# Mutating an antibody Fv against a helix-turn-helix protein

The target was a helix-turn-helix protein from Oscillospiraceae.

Target sequence: MVKILLKKVRWEKNWTVTKVSVMSGVSHSMISDIENEKAVPTINVLCAIARGLQVPVTDLFIDTNGIQGSTKTNVDQI

Starting Fv, with heavy (H:) and light (L:) chains each numbered sequentially: VH: EVQLVESGGGLIQPGGSLRLSCAASGFTFSSYDMSWVRQAPGKGLEWVSVIYDDGDIAYADSVKGRFTISRDNSKNTLYLQMSSLRAEDTAVYYCARSTSSGFQYWGQGTMVTVSS VL: DIQMTQSPFTLSASVGDRVTITCRASQSILDNLNWYQQKPGKAPKLLIYAASNLASGVPSRFSGSESGTDFTLTISSLQPEDFATYYCQQSSGNRITFGQGTKVEIK

The two are predicted to dock like this:
Amino acid sequence: MVKILLKKVRWEKNWTVTKVSVMSGVSHSMISDIENEKAVPTINVLCAIARGLQVPVTDLFIDTNGIQGSTKTNVDQI
Amino acid sequence: EVQLVESGGGLIQPGGSLRLSCAASGFTFSSYDMSWVRQAPGKGLEWVSVIYDDGDIAYADSVKGRFTISRDNSKNTLYLQMSSLRAEDTAVYYCARSTSSGFQYWGQGTMVTVSS
Amino acid sequence: DIQMTQSPFTLSASVGDRVTITCRASQSILDNLNWYQQKPGKAPKLLIYAASNLASGVPSRFSGSESGTDFTLTISSLQPEDFATYYCQQSSGNRITFGQGTKVEIK
């Protein structure tokens, strides 16, 4: 189970959803849907959000059920 | 079933004011982003404004300062207050509901005609 | 604002033809690109969201693709009911822009 930490990181920076949206290029609706668990981001979307927030993408999720390498495996399996 | 019904269109003189309403049903209104999109006769679609589910608002530059979007979640109603109307505001105005998956549901539109 | 340039503006095709409509964004919009169909006197209908995902109830002859800032809507075998105007729409950030539209005329 992957848990998305976007809301936590955004709140720690005191950023609005609109600011994350403008800085990342990800739509406001997608950021809201991710935070409210209405959408699961692709890796590409999550990386775009991380760049906008100026954090490592690994700050934006945690794998609660996985083997240690599972959070990196999706990138490696292309 | 999701329904969106616009009302309040009509004929108005330049410089006048008009308020559009969009009655929503069949979904949890407060949980969705809502937009106004207009289409001048024989022309393409033009986004006008959005009010997001968190209350943030954005406007197209062509209407900023003249139009005000609002919502009343207790009445499941979206509004567009239009003022300082111009001939170029003549259009069918659509109400649309969206998520990250685009504008999935649209009303049938209400016609606004701005003419002397 | 991000500009969306659609081409062609008008296109004539026969039933059974493969039809391709292109939309170019003025800057990167990731996959924040949707396609709509609009018939005269009707509200637009969502066809494709997030560049390539088919909306519910849309026939499989419709598909979308992207390459950089170029987005393509393809109709693999044009049907008589596909006479319509098609719009791309971007939602990158908090502002929204439509392309100018492509009118598909059936011969």

All structures and changes in binding described here were predicted by computation, and none was measured.

Trial 1. H:Y52Q with L:S91L underperformed the starting design in silico by a wide margin. H:Tyr52, in CDR-H2, had packed against target His28, while L:Ser91, in CDR-L3, had only grazed target Ser27. The variant could not be placed on the target with confidence. Replacing a flat ring with a flexible amide may have removed support for the histidine, although the bulkier leucine could also have been responsible.

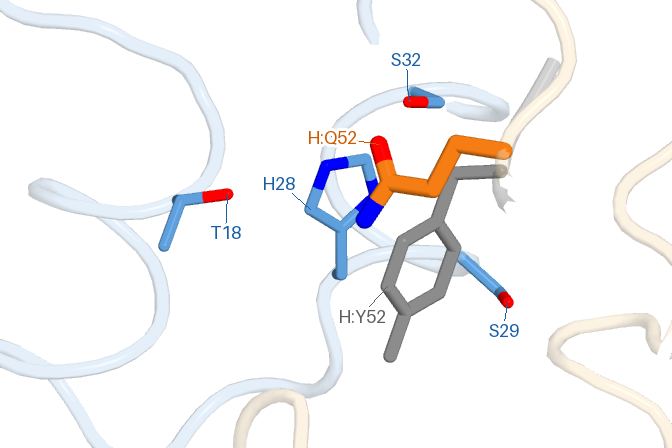
H:Y52Q laid onto the earlier pose near target Thr18, His28, Ser29 and Ser32, with the old side chain gray, the new one orange and target residues blue. Throughout, dashed lines are the polar contacts of just the one model drawn; the text follows the consensus of the predictions, so the two can differ.

Trial 2. The pair L:L30H and L:N94S was far less likely to bind than the starting design, by the model. L:Leu30, in CDR-L1, had rested on target Val26, and L:Asn94, in CDR-L3, on target Thr18. No reliable pose emerged. Histidine put a polar ring where an aliphatic group had met a valine, and serine shortened the reach toward the threonine, so either mutation could have cost packing.

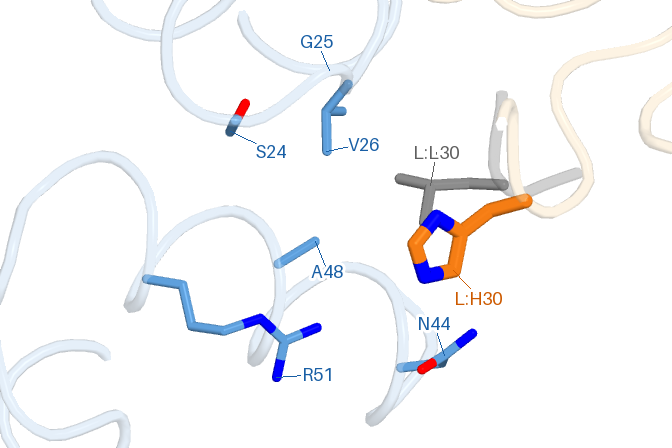
L:L30H laid onto the earlier pose, with target Gly25, Val26, Asn44 and Ala48 among the residues drawn.

Trial 3. Combining H:D54Y and L:S92M gave a design that greatly underperformed the start in silico. H:Asp54 had hydrogen-bonded to target His28, and L:Ser92 to the backbone of target Gly25. Both small polar residues gave way to larger, more hydrophobic ones, and the binding mode became uncertain. Lost hydrogen bonds and crowding were both plausible causes.

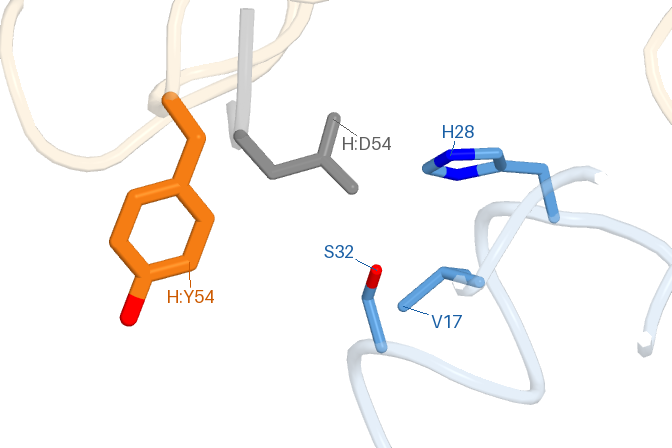
H:D54Y superimposed on the earlier pose beside target Val17, His28 and Ser32.

Trial 4. With H:D54F and H:D56R, the model judged binding much less likely than for the start. These CDR-H2 aspartates had hydrogen-bonded to target His28 and Thr18, respectively. Phenylalanine offered no equivalent polar group, arginine reversed the charge and added length, and no dependable complex was found. Together with trial 3, this suggested that an aromatic ring was a poor substitute for H:Asp54, though neither trial tested that alone.

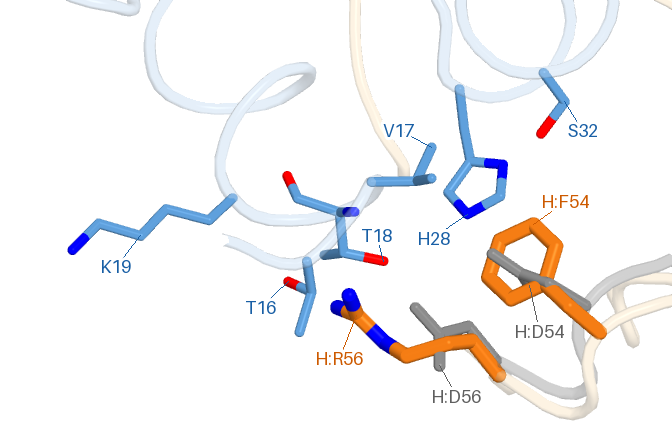
H:D54F and H:D56R laid onto the earlier pose, near target Val17, Thr18, Lys19 and His28.

Trial 5. L:D31M with L:S92N performed about level with the starting design in silico. L:Asp31 had barely reached target Val45, and methionine found no lasting contact. L:Asn92 brushed target Ser21 and Gly25 without the serine's hydrogen bond, and L:Leu30 lost its packing on target Val26. The contacts did not explain why these losses cost so little. The starting design remained the best design so far.

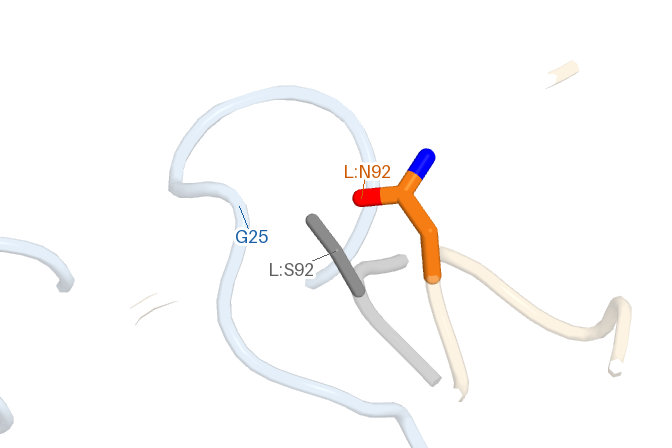
L:S92N beside target Gly25.

Trial 6. By the model, H:S100Y with L:G93L made binding far less likely than at the start. H:Ser100, in CDR-H3, had packed on target Ser29 and Met30 and hydrogen-bonded to target Asp33 through both backbone and side chain. L:Gly93 had made backbone hydrogen bonds to target Ser21, Gly25 and His28. The variant had no convincing pose. Such close approaches probably left little room for a large hydrophobic side chain at one or both sites.

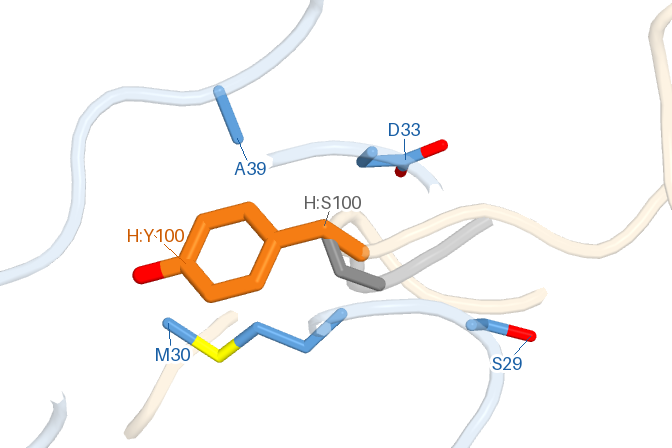
H:S100Y with target Ser29, Met30, Asp33 and Ala39.

Trial 7. H:T99N with L:N94M outperformed the starting design in silico. H:Asn99, like the threonine before it, only skimmed target Ser29 and Asp33. L:Met94 kept the asparagine's packing on target Thr18 and extended it to His28, while L:Leu30 left target Val26. A long, flexible, nonpolar side chain plausibly suited the threonine methyl group and the histidine ring, but its contribution was not isolated. Both mutations were carried forward in the best design so far.

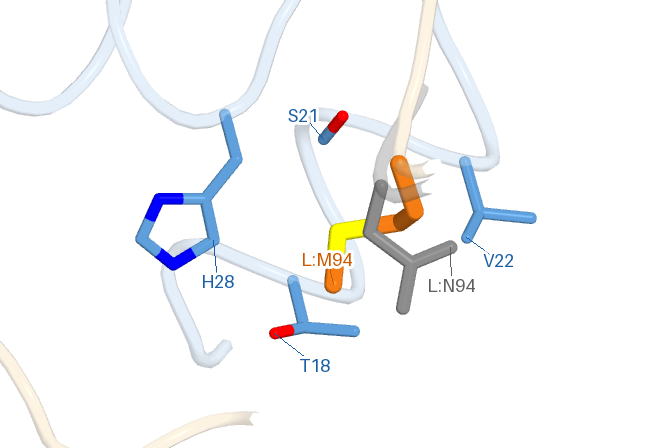
L:N94M with target Thr18, Ser21, Val22 and His28.

Trial 8. Adding H:D56N and L:S92N left the Fv less likely to bind than the trial 7 design, by the model. H:Asn56 still hydrogen-bonded to target Thr18. L:Asn92 kept the bond to the backbone of target Gly25 and also packed against that residue. The contacts therefore gave no clear reason for the decline. One possibility was that a neutral amide accepted the threonine's hydrogen bond less well than a charged carboxylate.

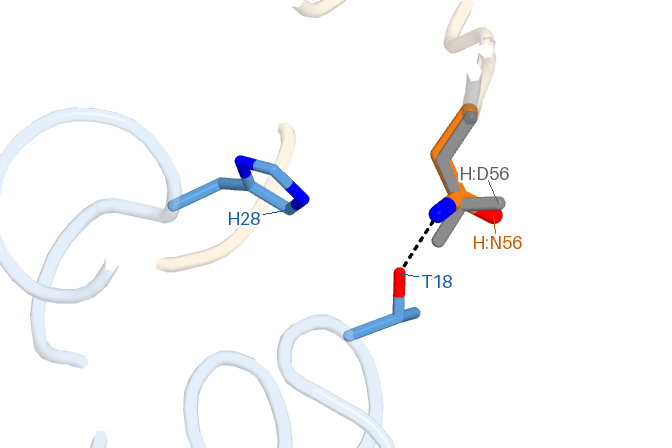
H:D56N near target Thr18 and His28.

Trial 9. On its own, L:G93N underperformed the trial 7 design in silico. The glycine's backbone hydrogen bonds to target Ser21, Gly25 and His28 disappeared, and asparagine made only glancing contact with Ser21, Val26, Ser27 and His28. In this setting, the added side chain apparently disturbed the fit of CDR-L3 against the target's loop. Backbone bonds depend on precise geometry, so a side chain can disrupt them without taking part in them.

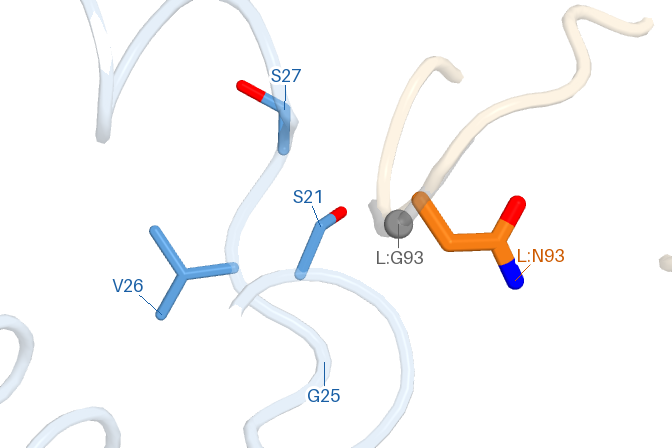
L:G93N with target Ser21, Gly25, Val26 and Ser27.

Trial 10. H:Y52F with L:G93A heavily underperformed the trial 7 design in silico. H:Tyr52 had lain against target His28, and L:Gly93 had bonded to Ser21, Gly25 and His28 through its backbone. The chemical changes were small, a hydroxyl removed and a methyl added, yet no trustworthy pose remained. Alanine may have upset the loop as asparagine had, or the tyrosine hydroxyl may have mattered more than its packing contact implied.

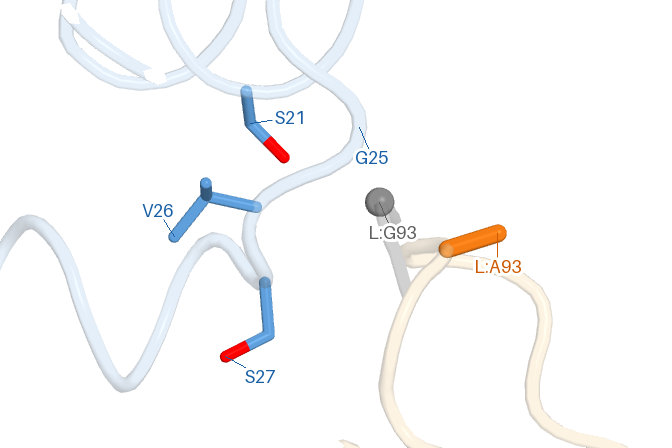
L:G93A laid onto the earlier pose beside target Ser21, Gly25, Val26 and Ser27.

Trial 11. L:L30I with L:G93N was more likely to bind than the trial 7 design, by the model. L:Ile30 packed on target Val45, as the leucine had by this stage. L:Asn93 now preserved the backbone bonds to target Ser21, Gly25 and His28 and added packing on Gly25, although L:Ser92 lost its hydrogen bond. Only the isoleucine distinguished this variant from trial 9, so its different branching may have let the light-chain loops accommodate the asparagine. Isoleucine was not tested alone, and the pair was kept in the best design so far.

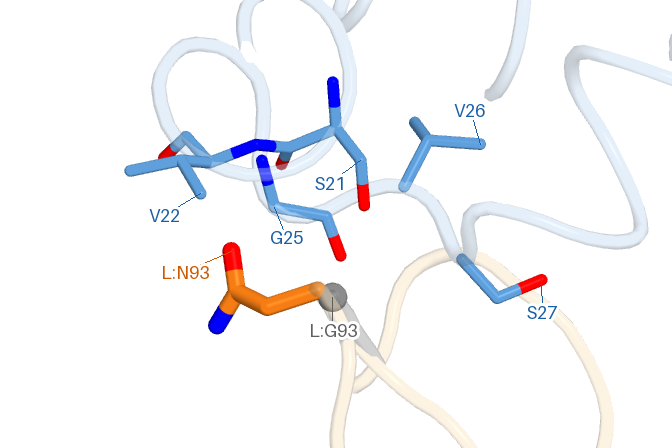
L:G93N with target Ser21, Val22, Gly25, Val26 and Ser27.

Trial 12. The single mutation L:N32Q outperformed the trial 11 design in silico. L:Asn32, in CDR-L1, had bonded to target Gly25 at the start but by now only grazed Met30. Glutamine hydrogen-bonded to the backbone of target Gly25 and Ser27 and packed on Val26. L:Ser92 regained its bond to Gly25, while L:Ile30 lost its packing on Val45 and L:Asn93 its backbone-to-backbone bond with Gly25. The extra methylene probably brought the amide within reach of the loop's exposed peptide groups. This variant became the best design so far.

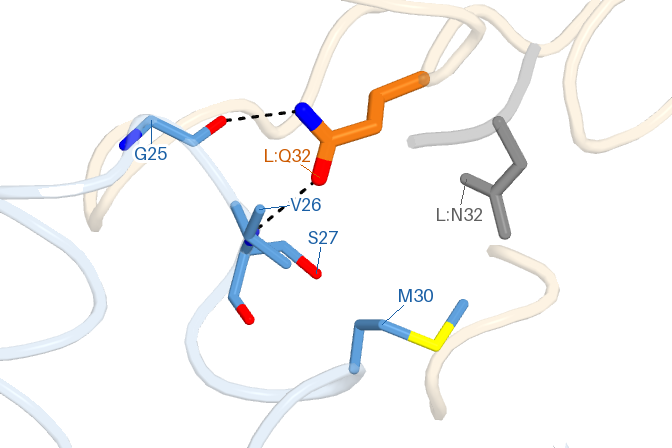
L:N32Q with target Gly25, Val26, Ser27 and Met30.

Trial 13. The model rated H:D56S with L:I30W as much less likely to bind than the trial 12 design. H:Asp56 had hydrogen-bonded to target Thr18, and L:Ile30 had sat in light contact with target Gly25, Val26, Asn44, Val45 and Ala48. The variant's position on the target could not be established. Serine lacked the aspartate's charge and reach, and tryptophan may have been too large for the patch, but the effects could not be separated.

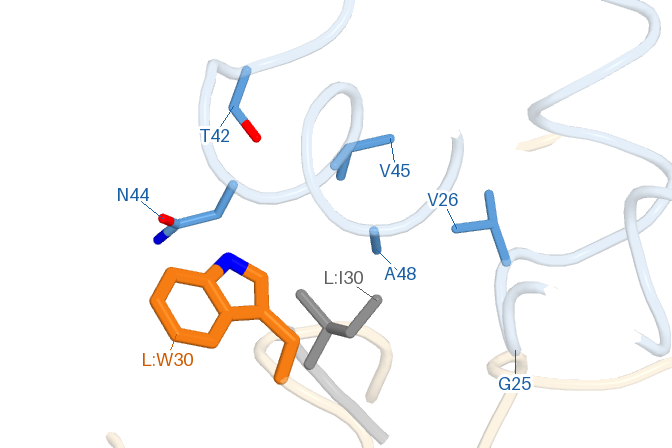
L:I30W laid onto the earlier pose near target Gly25, Val26, Asn44, Val45 and Ala48.

Trial 14. H:N99M with L:Q32I underperformed the trial 12 design in silico. H:Met99 exchanged faint contacts with target Ser29 and Asp33 for packing on Lys38, and L:Ile30 gained packing on target Gly25, Val45 and Ala48. However, L:Ile32 merely brushed target Ser27 and Met30, with no amide to bond to the loop, and L:Ser92 lost its hydrogen bond too. The new nonpolar contacts seemingly failed to make up for the polar ones removed.

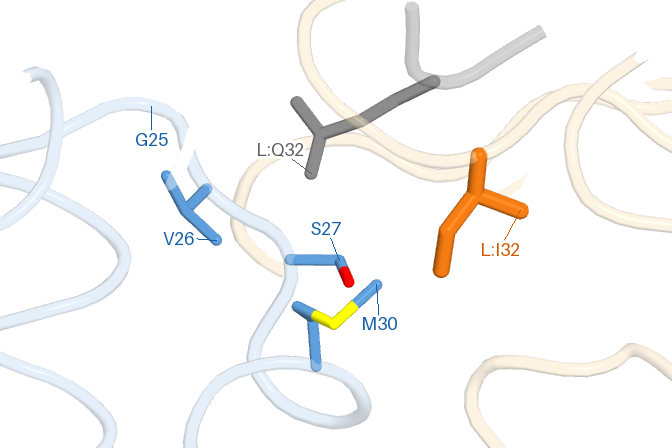
L:Q32I with target Gly25, Val26, Ser27 and Met30.

Trial 15. H:S100R with L:S92N was far less likely to bind than the trial 12 design, by the model. H:Ser100 had nestled against target Ser29, Met30 and Asp33, bonding to the last, and L:Ser92 had bonded to target Gly25. No pose was predicted with confidence. Because L:Asn92 had allowed a pose in trials 5 and 8, arginine was the likelier culprit. Its charge complemented target Asp33, but it was probably too long for so close a site.

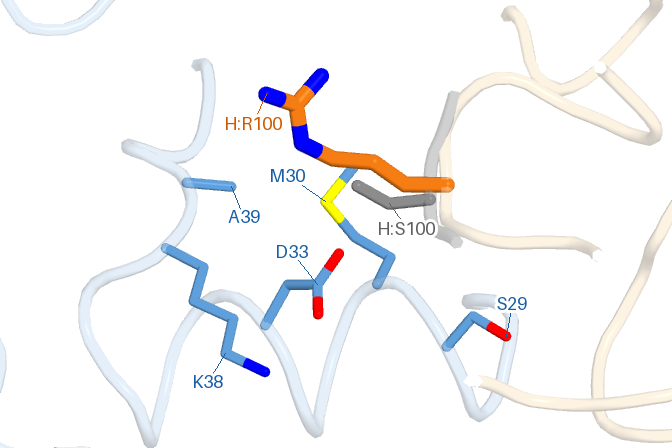
H:S100R with target Ser29, Met30, Asp33, Lys38 and Ala39.

The best design overall came from trial 12 and carried H:T99N, L:L30I, L:N32Q, L:G93N and L:N94M. It far outperformed the start in silico, with a predicted interface of moderate confidence.

Final sequence: VH: EVQLVESGGGLIQPGGSLRLSCAASGFTFSSYDMSWVRQAPGKGLEWVSVIYDDGDIAYADSVKGRFTISRDNSKNTLYLQMSSLRAEDTAVYYCARSNSSGFQYWGQGTMVTVSS VL: DIQMTQSPFTLSASVGDRVTITCRASQSIIDQLNWYQQKPGKAPKLLIYAASNLASGVPSRFSGSESGTDFTLTISSLQPEDFATYYCQQSSNMRITFGQGTKVEIK

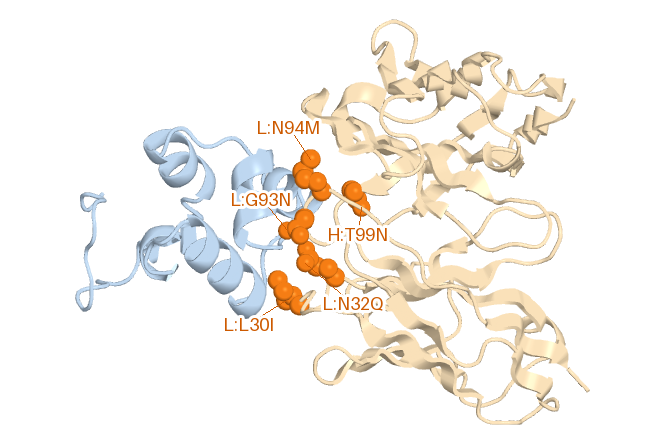
The final complex, with the target pale blue, the binder pale orange and side chains that differ from the start shown as orange spheres.

At the target's Gly25–Ser27 loop, the predictions favored polar partners for the backbone, supplied by the long amide of L:Gln32 and by L:Ser92. L:Asn93 bonded to target Ser21, Gly25 and His28, but was favored only alongside the aliphatic L:Ile30. Around target Thr18 and His28, they favored packing from L:Met94 and H:Tyr52, with hydrogen bonds from the carboxylates of H:Asp54 and H:Asp56. Further along the His28 helix, short polar residues carried the interface: H:Asp33 met target Ser29, H:Asp53 met target Ser32, and H:Ser100 met target Asp33.

The predictions argued against bulky residues at H:54 and H:100, rings at L:30, replacement of H:Tyr52 or H:Asp56, and a hydrophobic residue at L:32 or L:93. These warnings came from paired mutations, so each was tentative. On the whole, the model preferred a binder that kept its close hydrogen bonds and added packing beside them.